A tyrosine lies at one end of a greasy helical stretch on a bacterial FMN reductase (NADPH), its ring offering both a flat face to lean on and a hydroxyl for hydrogen bonding. That stretch and the loops around it are the site for a 66-residue, three-helix minibinder.

Target sequence: MRSALVISGSPSLTSRTAALGDHVLGALAARGLSARHIRVRELPAEPLIAADRSSPPVAEALGLLREAEGVVFVTPTYQAAYSGLLKLFLDLLPQTALAEKAVLPLATGGTLAHVLMLDYALRPVLHALGARHSVQACFVTESAIDVSSPGFVTDVRQAELLEQGLDAFCAAIASVSPAPGPRDGVGEAARPRVAVDRPGRETALALGGGERDA

Starting binder: SDEAEEYREFMDQFGERNGILPGDNDEEFERRFFEHLRRTYRQYGIDDEEIEEAEDLYRDAFRRLR

Computed backbone of the complex, before any changes:
Amino acid sequence: MRSALVISGSPSLTSRTAALGDHVLGALAARGLSARHIRVRELPAEPLIAADRSSPPVAEALGLLREAEGVVFVTPTYQAAYSGLLKLFLDLLPQTALAEKAVLPLATGGTLAHVLMLDYALRPVLHALGARHSVQACFVTESAIDVSSPGFVTDVRQAELLEQGLDAFCAAIASVSPAPGPRDGVGEAARPRVAVDRPGRETALALGGGERDA
Amino acid sequence: SDEAEEYREFMDQFGERNGILPGDNDEEFERRFFEHLRRTYRQYGIDDEEIEEAEDLYRDAFRRLR
């Protein structure tokens, strides 16, 4: 089964950005992917600030990223850019962390007028991390998110664009040529979030980020 | 907070990337920026009504920058 990782960078406990991450998690599972959701705010703050890759919850998150065939980044728009919290996580990654992965960038914000942050701020940092299979980013306004609605994204056009982005992301995962995983319907799909509290192990993280050598 | 500051930041980044300063030739800067804005928004699938709304926000920020 193909694997995906959702990483959301909102500092808020009751974040629409994190809720969008959960919605995407479910939508990827419905498409037959094994998916996990990491909320960066749930990682321990001192290791993030100190760039301590060996802290067990951080090491686990980096391991999930290393093994994922695709990554969805979900960020609020802060100061015309992605969140600083997301950047703390991105700063832990090796230079080529995204080279072998499909990438879907998603942003939330108060108005579509902020959509330029995708091209001016978010995509350049993902490109610097080696992203070569990044699909068209999506912007979802906070007013279009209704966590109690069956559709979740209540603006018809934004919902349509998100569905197209998810379809393109799944197609991009197929094109990065991973070995086929277990058949669709393996029971690990549909994890709504990563349990990153205290896995109880220490691991030195390997370098390399999944680039081939030879 | 005043979102106009964020719109001005995007306009400043456009100007820096394209070697055109708003104070030197505001008419040419405005024409090139709004052409870029409309093209980018269409690429992201944003409809014309929402593009017009965004253009109004950026024009207001541009006037206040001057």

The structures here are computed, as is every effect on binding, and nothing has been measured.

The tyrosine is the target's Y120, and the stretch runs back from it through L116, V115, H114 and A113 to L112. The binder's first helix lies along H114 and Y120, its second covers L116 and V115, and its third meets L112 and A113. Mutations are always in the binder. Each step is compared with the reference, the best design up to that point, which is initially the starting binder.

Step 1. The binder's E3, ahead of helix 1, only grazes the target's H114. What does E3N do?

Result: The mutation is predicted to be helpful, and this design becomes the reference. N3 rests against H114. A shorter, uncharged side chain may settle beside the histidine ring more easily than glutamate.

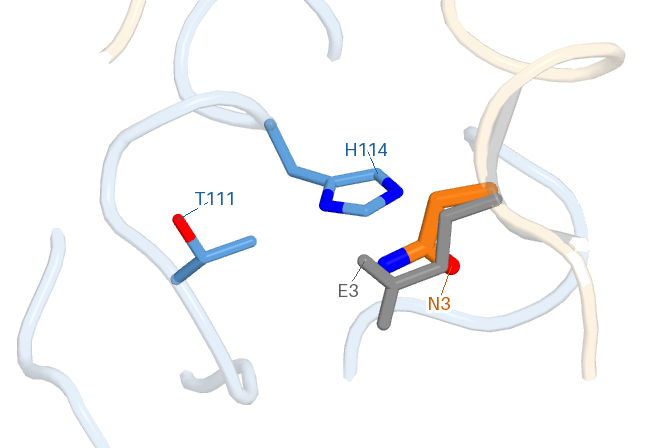
E3N near the target's T111 and H114, with the old binder laid onto the new pose; in close-ups the old side chain is gray, the new one orange and the target's residues blue. Each close-up shows one of several predicted models, with close polar atoms joined by dashes; a bond that most other predictions lack is treated as absent in the text.

Step 2. On helix 1, F10 touches the target's A80, H114, L116, M117 and Y120. On helix 2, Y44 lies against V115, L118, D119, Q136 and A137 and hydrogen-bonds to D119. How do F10V and Y44R fare together?

Result: The pair is predicted to be very harmful and is dropped. V10 misses A80 and H114. R44 forms a salt bridge with D119 but gives up L118 and A137. Losing two broad aromatic surfaces probably outweighs the new charge pair, though their shares cannot be separated.

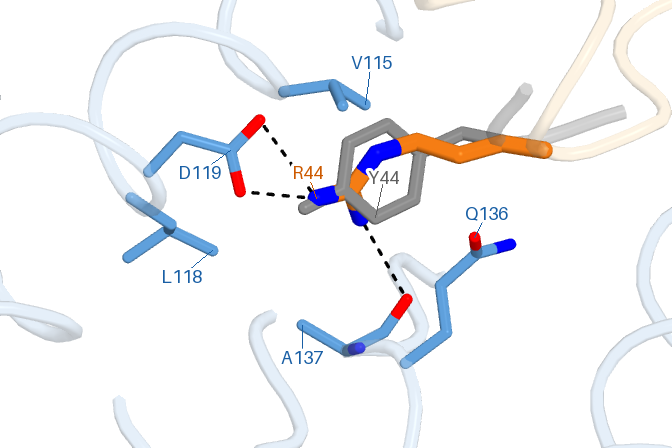
Y44R with the target's V115, L118, D119, Q136 and A137.

Step 3. Q43, on helix 2, hydrogen-bonds through its backbone to the target's Q136. What follows from Q43K?

Result: Predicted to be harmless, with no clear benefit, it leaves the reference unchanged. K43 keeps the backbone bond and pairs with the target's D119, but also comes near the positive R123. Attraction and repulsion may roughly cancel.

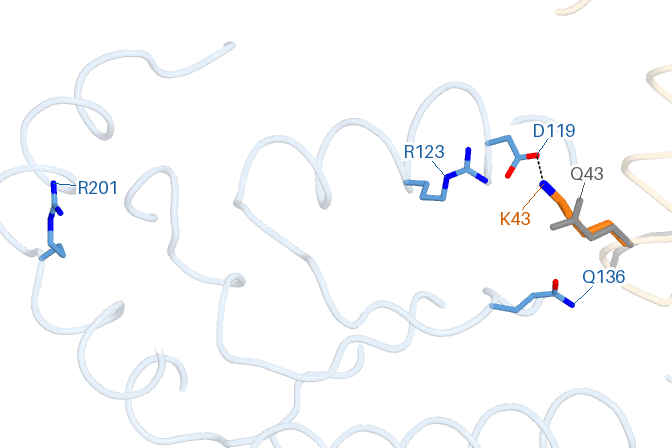
Q43K with the target's D119, R123, Q136 and R201.

Step 4. I46, in the loop after helix 2, sits against the target's L112 and V115. What is the effect of I46M?

Result: This swap is predicted to be harmful, so I46 stays. Methionine touches the same two residues, but the binder's Y41 loses its hydrogen bond to the L112 backbone. The stiffer, branched isoleucine may hold this corner in better register.

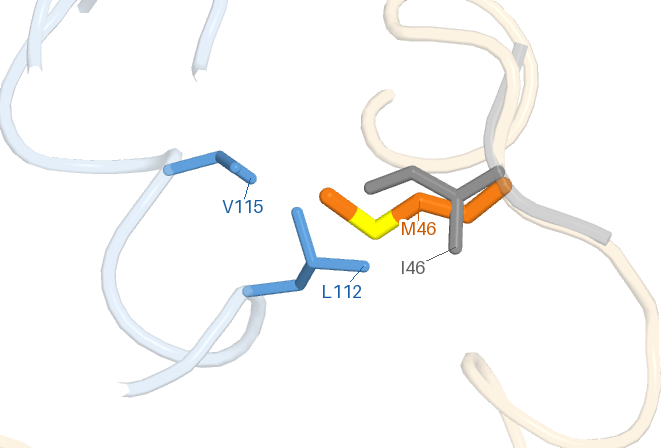
I46M with the target's L112 and V115.

Step 5. Y41, on helix 2, hydrogen-bonds to the backbone of the target's L112 and A113 and presses against A113, V115 and L116. What happens with Y41W?

Result: Tryptophan is predicted to be harmful here and is not kept. It still touches A113 and V115, but both hydrogen bonds and the L116 contact disappear. The position seems to need a hydroxyl at the tip of a ring, which a larger aromatic surface does not replace.

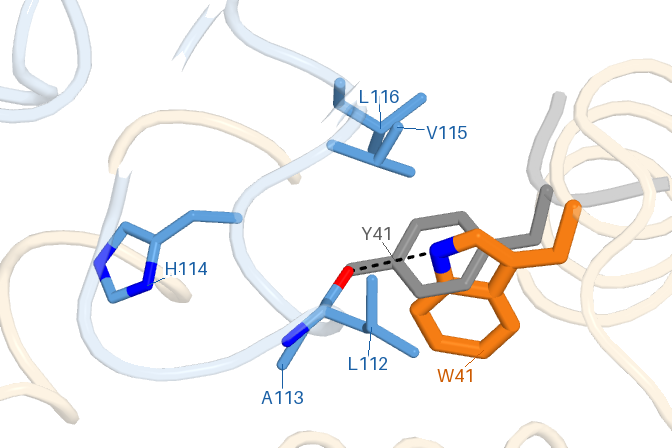
Y41W with the target's stretch from L112 to L116.

Step 6. L37, also on helix 2, leans on the target's L116. How does L37Y compare?

Result: The change is predicted to be strongly harmful and is discarded. Y37 still meets L116, and new contacts appear elsewhere with L116 and M117. However, N3 leaves H114, E6 loses its hydrogen bond to H114, and F10 leaves A80. The bulkier ring probably nudges helix 1 out of place.

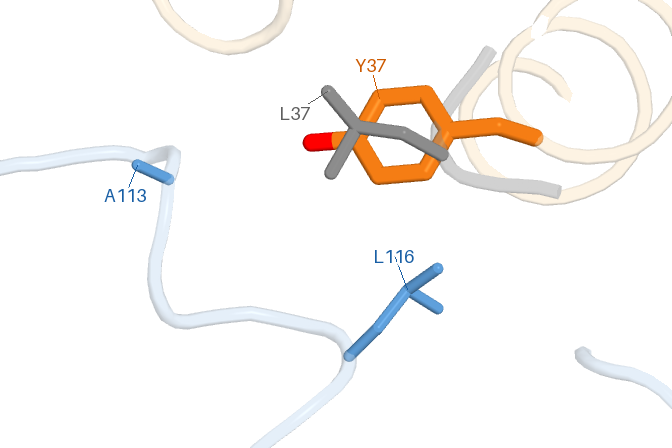
L37Y with the target's A113 and L116.

Step 7. R17, on helix 1, lies against the target's Y120, while Y41 bonds to the backbone of L112 and A113. What if R17L is combined with Y41W?

Result: Together they are predicted to be very harmful, and neither is retained. L17 still touches Y120, and W41 again lacks the backbone bonds. The setback exceeds that of Y41W alone, suggesting that leucine adds a cost, perhaps because arginine's long, charged side chain suits the tyrosine ring better.

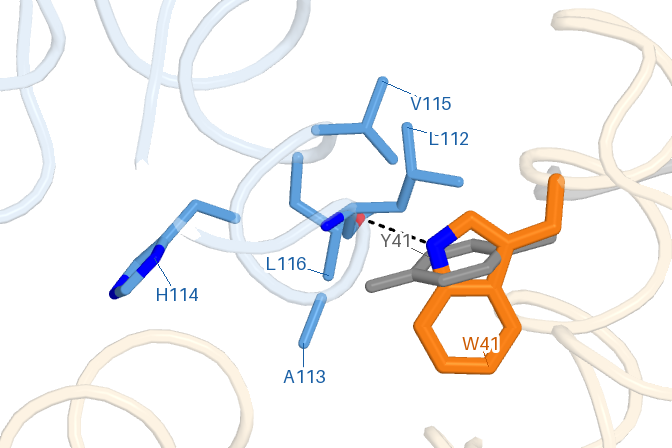
Y41W with the target's L112, A113, H114, V115 and L116.

Step 8. N3 touches the target's H114, and Y7, on helix 1, covers A113 and H114. What comes of N3E with Y7H?

Result: This combination is predicted to be severely harmful, so the reference stands. E3 only brushes T111 and H114, and H7 makes little contact with A113 or H114. Undoing step 1 presumably explains some of the loss, and the smaller ring at position 7 may add to it.

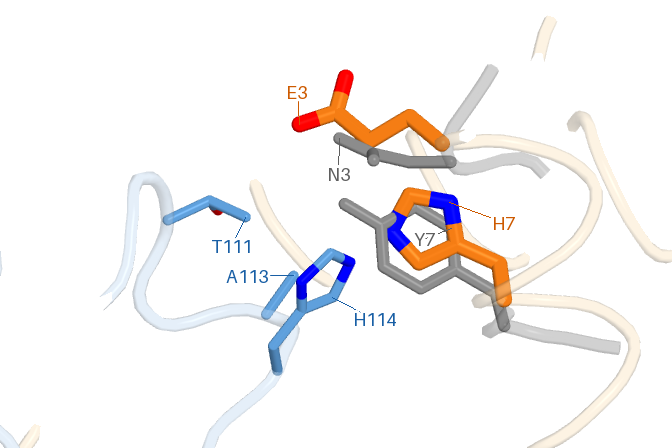
Y7H and N3E with the target's T111, A113 and H114.

Step 9. F10 spans the target surface from A80 to Y120, and G45, just after helix 2, makes a backbone hydrogen bond to the target's R157. How do F10R and G45A turn out?

Result: The two are predicted to be harmful and are set aside. R10 bonds to the A80 backbone and touches L116 and Y120, but loses H114 and M117. A45 keeps the R157 bond and adds contact with L161. A charge on a largely nonpolar patch is a plausible cause, although neither mutation is tested alone.

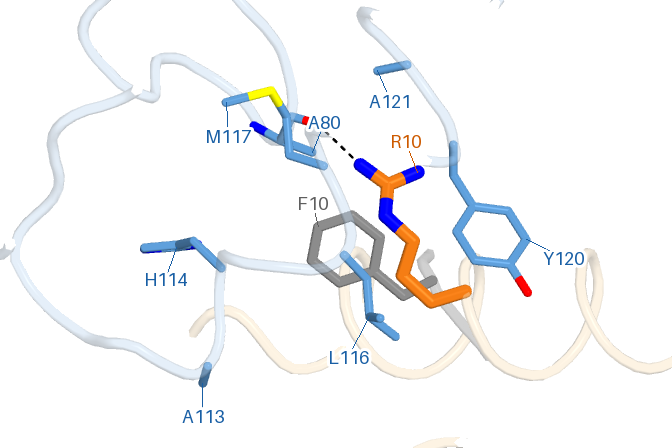
F10R with nearby target residues, including A80, H114, L116, M117 and Y120.

Step 10. The F10 ring contacts the target's A80, H114, L116, M117 and Y120. What does F10I do by itself?

Result: Although still hydrophobic, isoleucine is predicted to be highly harmful, and F10 remains. I10 reaches A80, L116 and Y120 but neither H114 nor M117. Valine, arginine and isoleucine all lose H114, which suggests that the breadth of the flat ring matters.

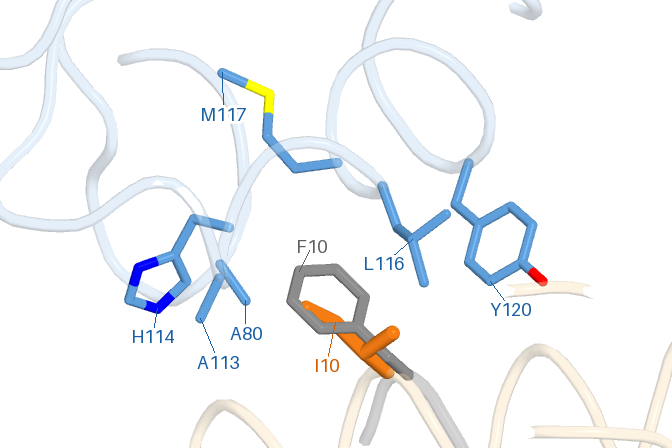
F10I with the target's A80, A113, H114, L116, M117 and Y120.

Step 11. F14, on helix 1, skims the target's Y120. E50, on helix 3, touches L112 and sits near the like charge of D155. What do F14E and E50R bring?

Result: They are predicted to be very harmful and are rejected. The binder adopts a different pose, in which neither new residue keeps a steady contact with the target. F14 may support the binder's own core, where glutamate would fit poorly, but the charge reversal at position 50 could also contribute.

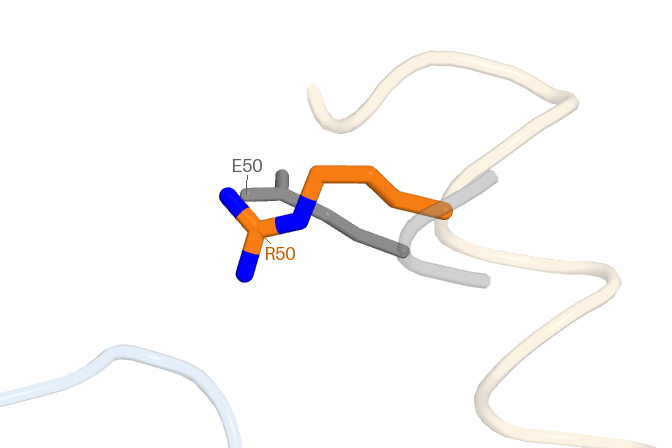
E50R, with the old binder laid onto the new pose and no target residue near enough to draw.

Step 12. Y41 bonds to the target's backbone at L112 and A113, and the backbone of Q43 bonds to Q136. What is expected of Y41D with Q43R?

Result: Both are abandoned, as the pair is predicted to be extremely harmful. The binder can no longer be placed with confidence, so there are no new contacts to read. Since lysine was tolerated at 43, suspicion falls on D41, which would put a short, charged group against nonpolar residues.

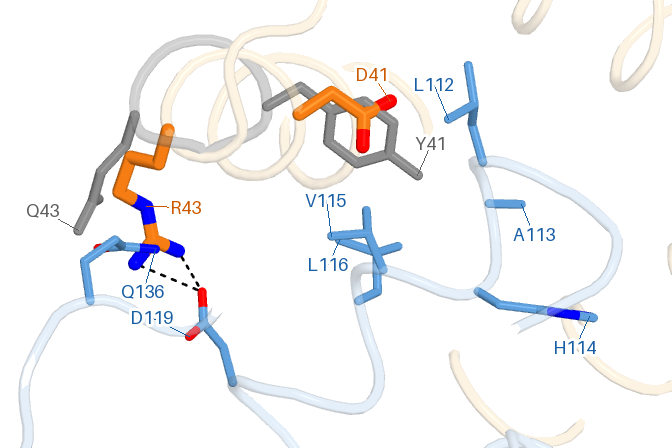
Y41D and Q43R with the target's L112 to L116, D119 and Q136.

Step 13. E6, on helix 1, touches the target's A80 and hydrogen-bonds to H114. F33, on helix 2, contacts L116. How does the design respond to E6N and F33H?

Result: This pairing is predicted to be greatly harmful and goes no further. No reliable binding arrangement emerges. Asparagine may be too short to reach H114, and histidine may be too polar beside L116, but either explanation is tentative.

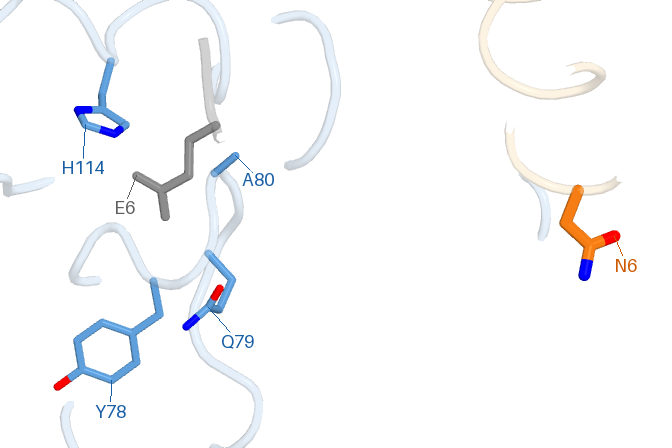
E6N near the target's Y78, Q79, A80 and H114, with the variant laid onto the earlier design's pose.

Step 14. R17 rests on the target's Y120. What difference does R17W make?

Result: It is predicted to be harmful, and arginine is kept. W17 also rests on Y120, while the binder's Y41 gains contact with L112 and Q43 loses its bond to Q136. These shifts offer no clear explanation, though, as with leucine, merely touching Y120 appears insufficient.

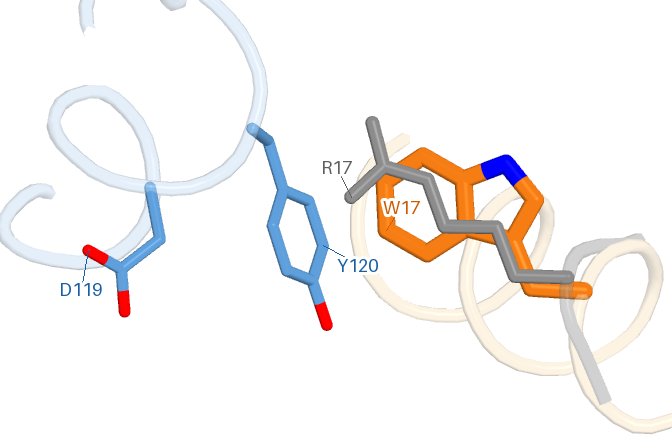
R17W with the target's D119 and Y120.

Step 15. R17 meets the target's Y120, and T40, on helix 2, meets L116. Where do R17H and T40V lead?

Result: The double mutation is predicted to be very harmful and is not adopted. H17 has no steady hold on the target. V40 still touches L116, but Y41's hydrogen bond to L112 and E50's contact with L112 are gone. Histidine may lack the necessary reach, and valine's part remains unresolved.

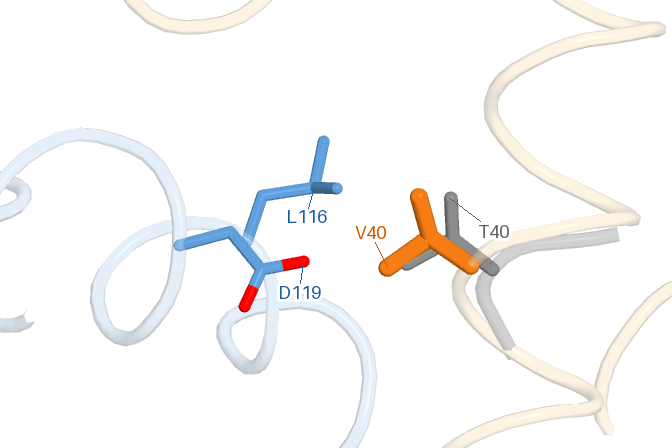
T40V with the target's L116 and D119.

Step 16. E6 lies against the target's A80 and hydrogen-bonds to H114. What does the charge reversal E6R do?

Result: Arginine is predicted to be strongly harmful, so E6 stays. R6 bonds to Q79 and touches Q79 and A80, but makes no bond to H114. The histidine probably favors an acceptor with glutamate's reach, which neither arginine nor the earlier asparagine supplies.

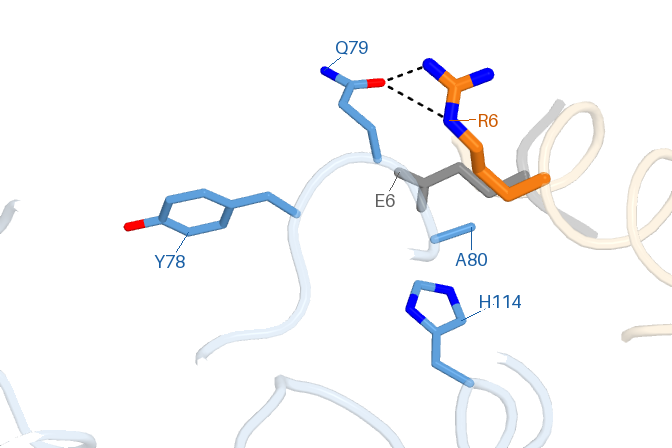
E6R with the target's Y78, Q79, A80 and H114.

Step 17. F14 has only a glancing contact with the target's Y120. Y58, on helix 3, touches A113 and hydrogen-bonds to its backbone. What about F14V with Y58L?

Result: These mutations are predicted to be severely harmful and are left behind. The binder's position on the target becomes uncertain. Leucine has no hydroxyl for the A113 bond, and valine might leave a gap in the binder's core. Either could be responsible.

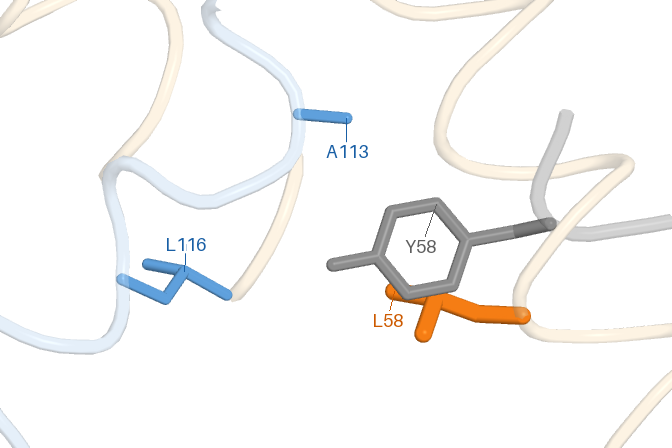
Y58L with the target's A113 and L116.

Step 18. On helix 3, E50 touches the target's L112 near the like-charged D155, and L57 just brushes A113. What is the outcome of E50D with L57E?

Result: The pair is predicted to be helpful and becomes the new reference. D50 keeps the L112 contact and is still near D155. E57 hydrogen-bonds to the target's T111 and settles against A113, while Y41 trades its packing on A113 for L112. The new bond is a plausible source of the gain, but neither mutation can be credited separately.

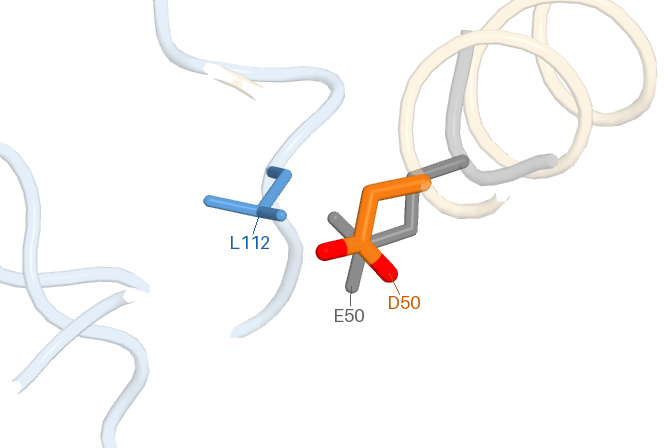
E50D with the target's L112.

The best design overall carries E3N, E50D and L57E. Its modelled interface is confident, and it is predicted to be a large improvement on the starting binder.

Final binder: SDNAEEYREFMDQFGERNGILPGDNDEEFERRFFEHLRRTYRQYGIDDEDIEEAEDEYRDAFRRLR

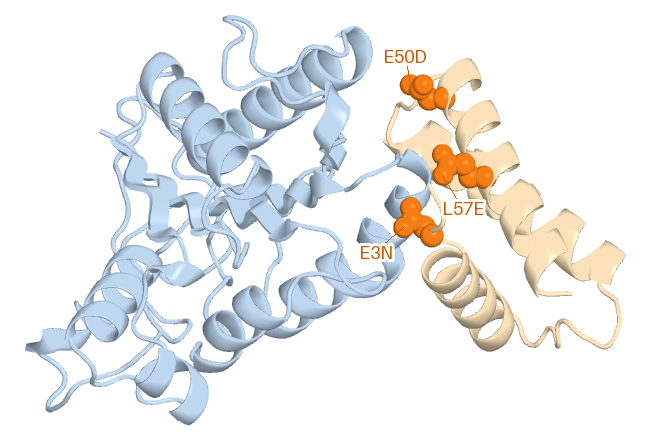
The whole final complex, with the target pale blue, the binder pale orange and the side chains that differ from the start as orange spheres.

For this target, the predictions favor a nonpolar center held in register by well-placed hydrogen bonds. The binder needs a broad phenylalanine ring at 10, spanning the target's A80, H114, L116, M117 and Y120, and a tyrosine at 41 to bond to the backbone of L112 and A113. Leucine at 37 suits L116, and isoleucine at 46 suits V115. The aromatics at 7, 14, 33, 44 and 58 look worth keeping, although each was changed only alongside another residue.

Around the edge, the predictions favor asparagine at 3 and glutamate at 6 beside the target's H114, arginine at 17 against Y120, and aspartate at 50 together with a glutamate at 57 that reaches T111. Position 43 tolerates lysine. The changes to avoid are shrinking or charging the central rings, adding bulk at 37 or 41, and giving up the bond to H114 or those to the L112 and A113 backbone in exchange for contacts elsewhere.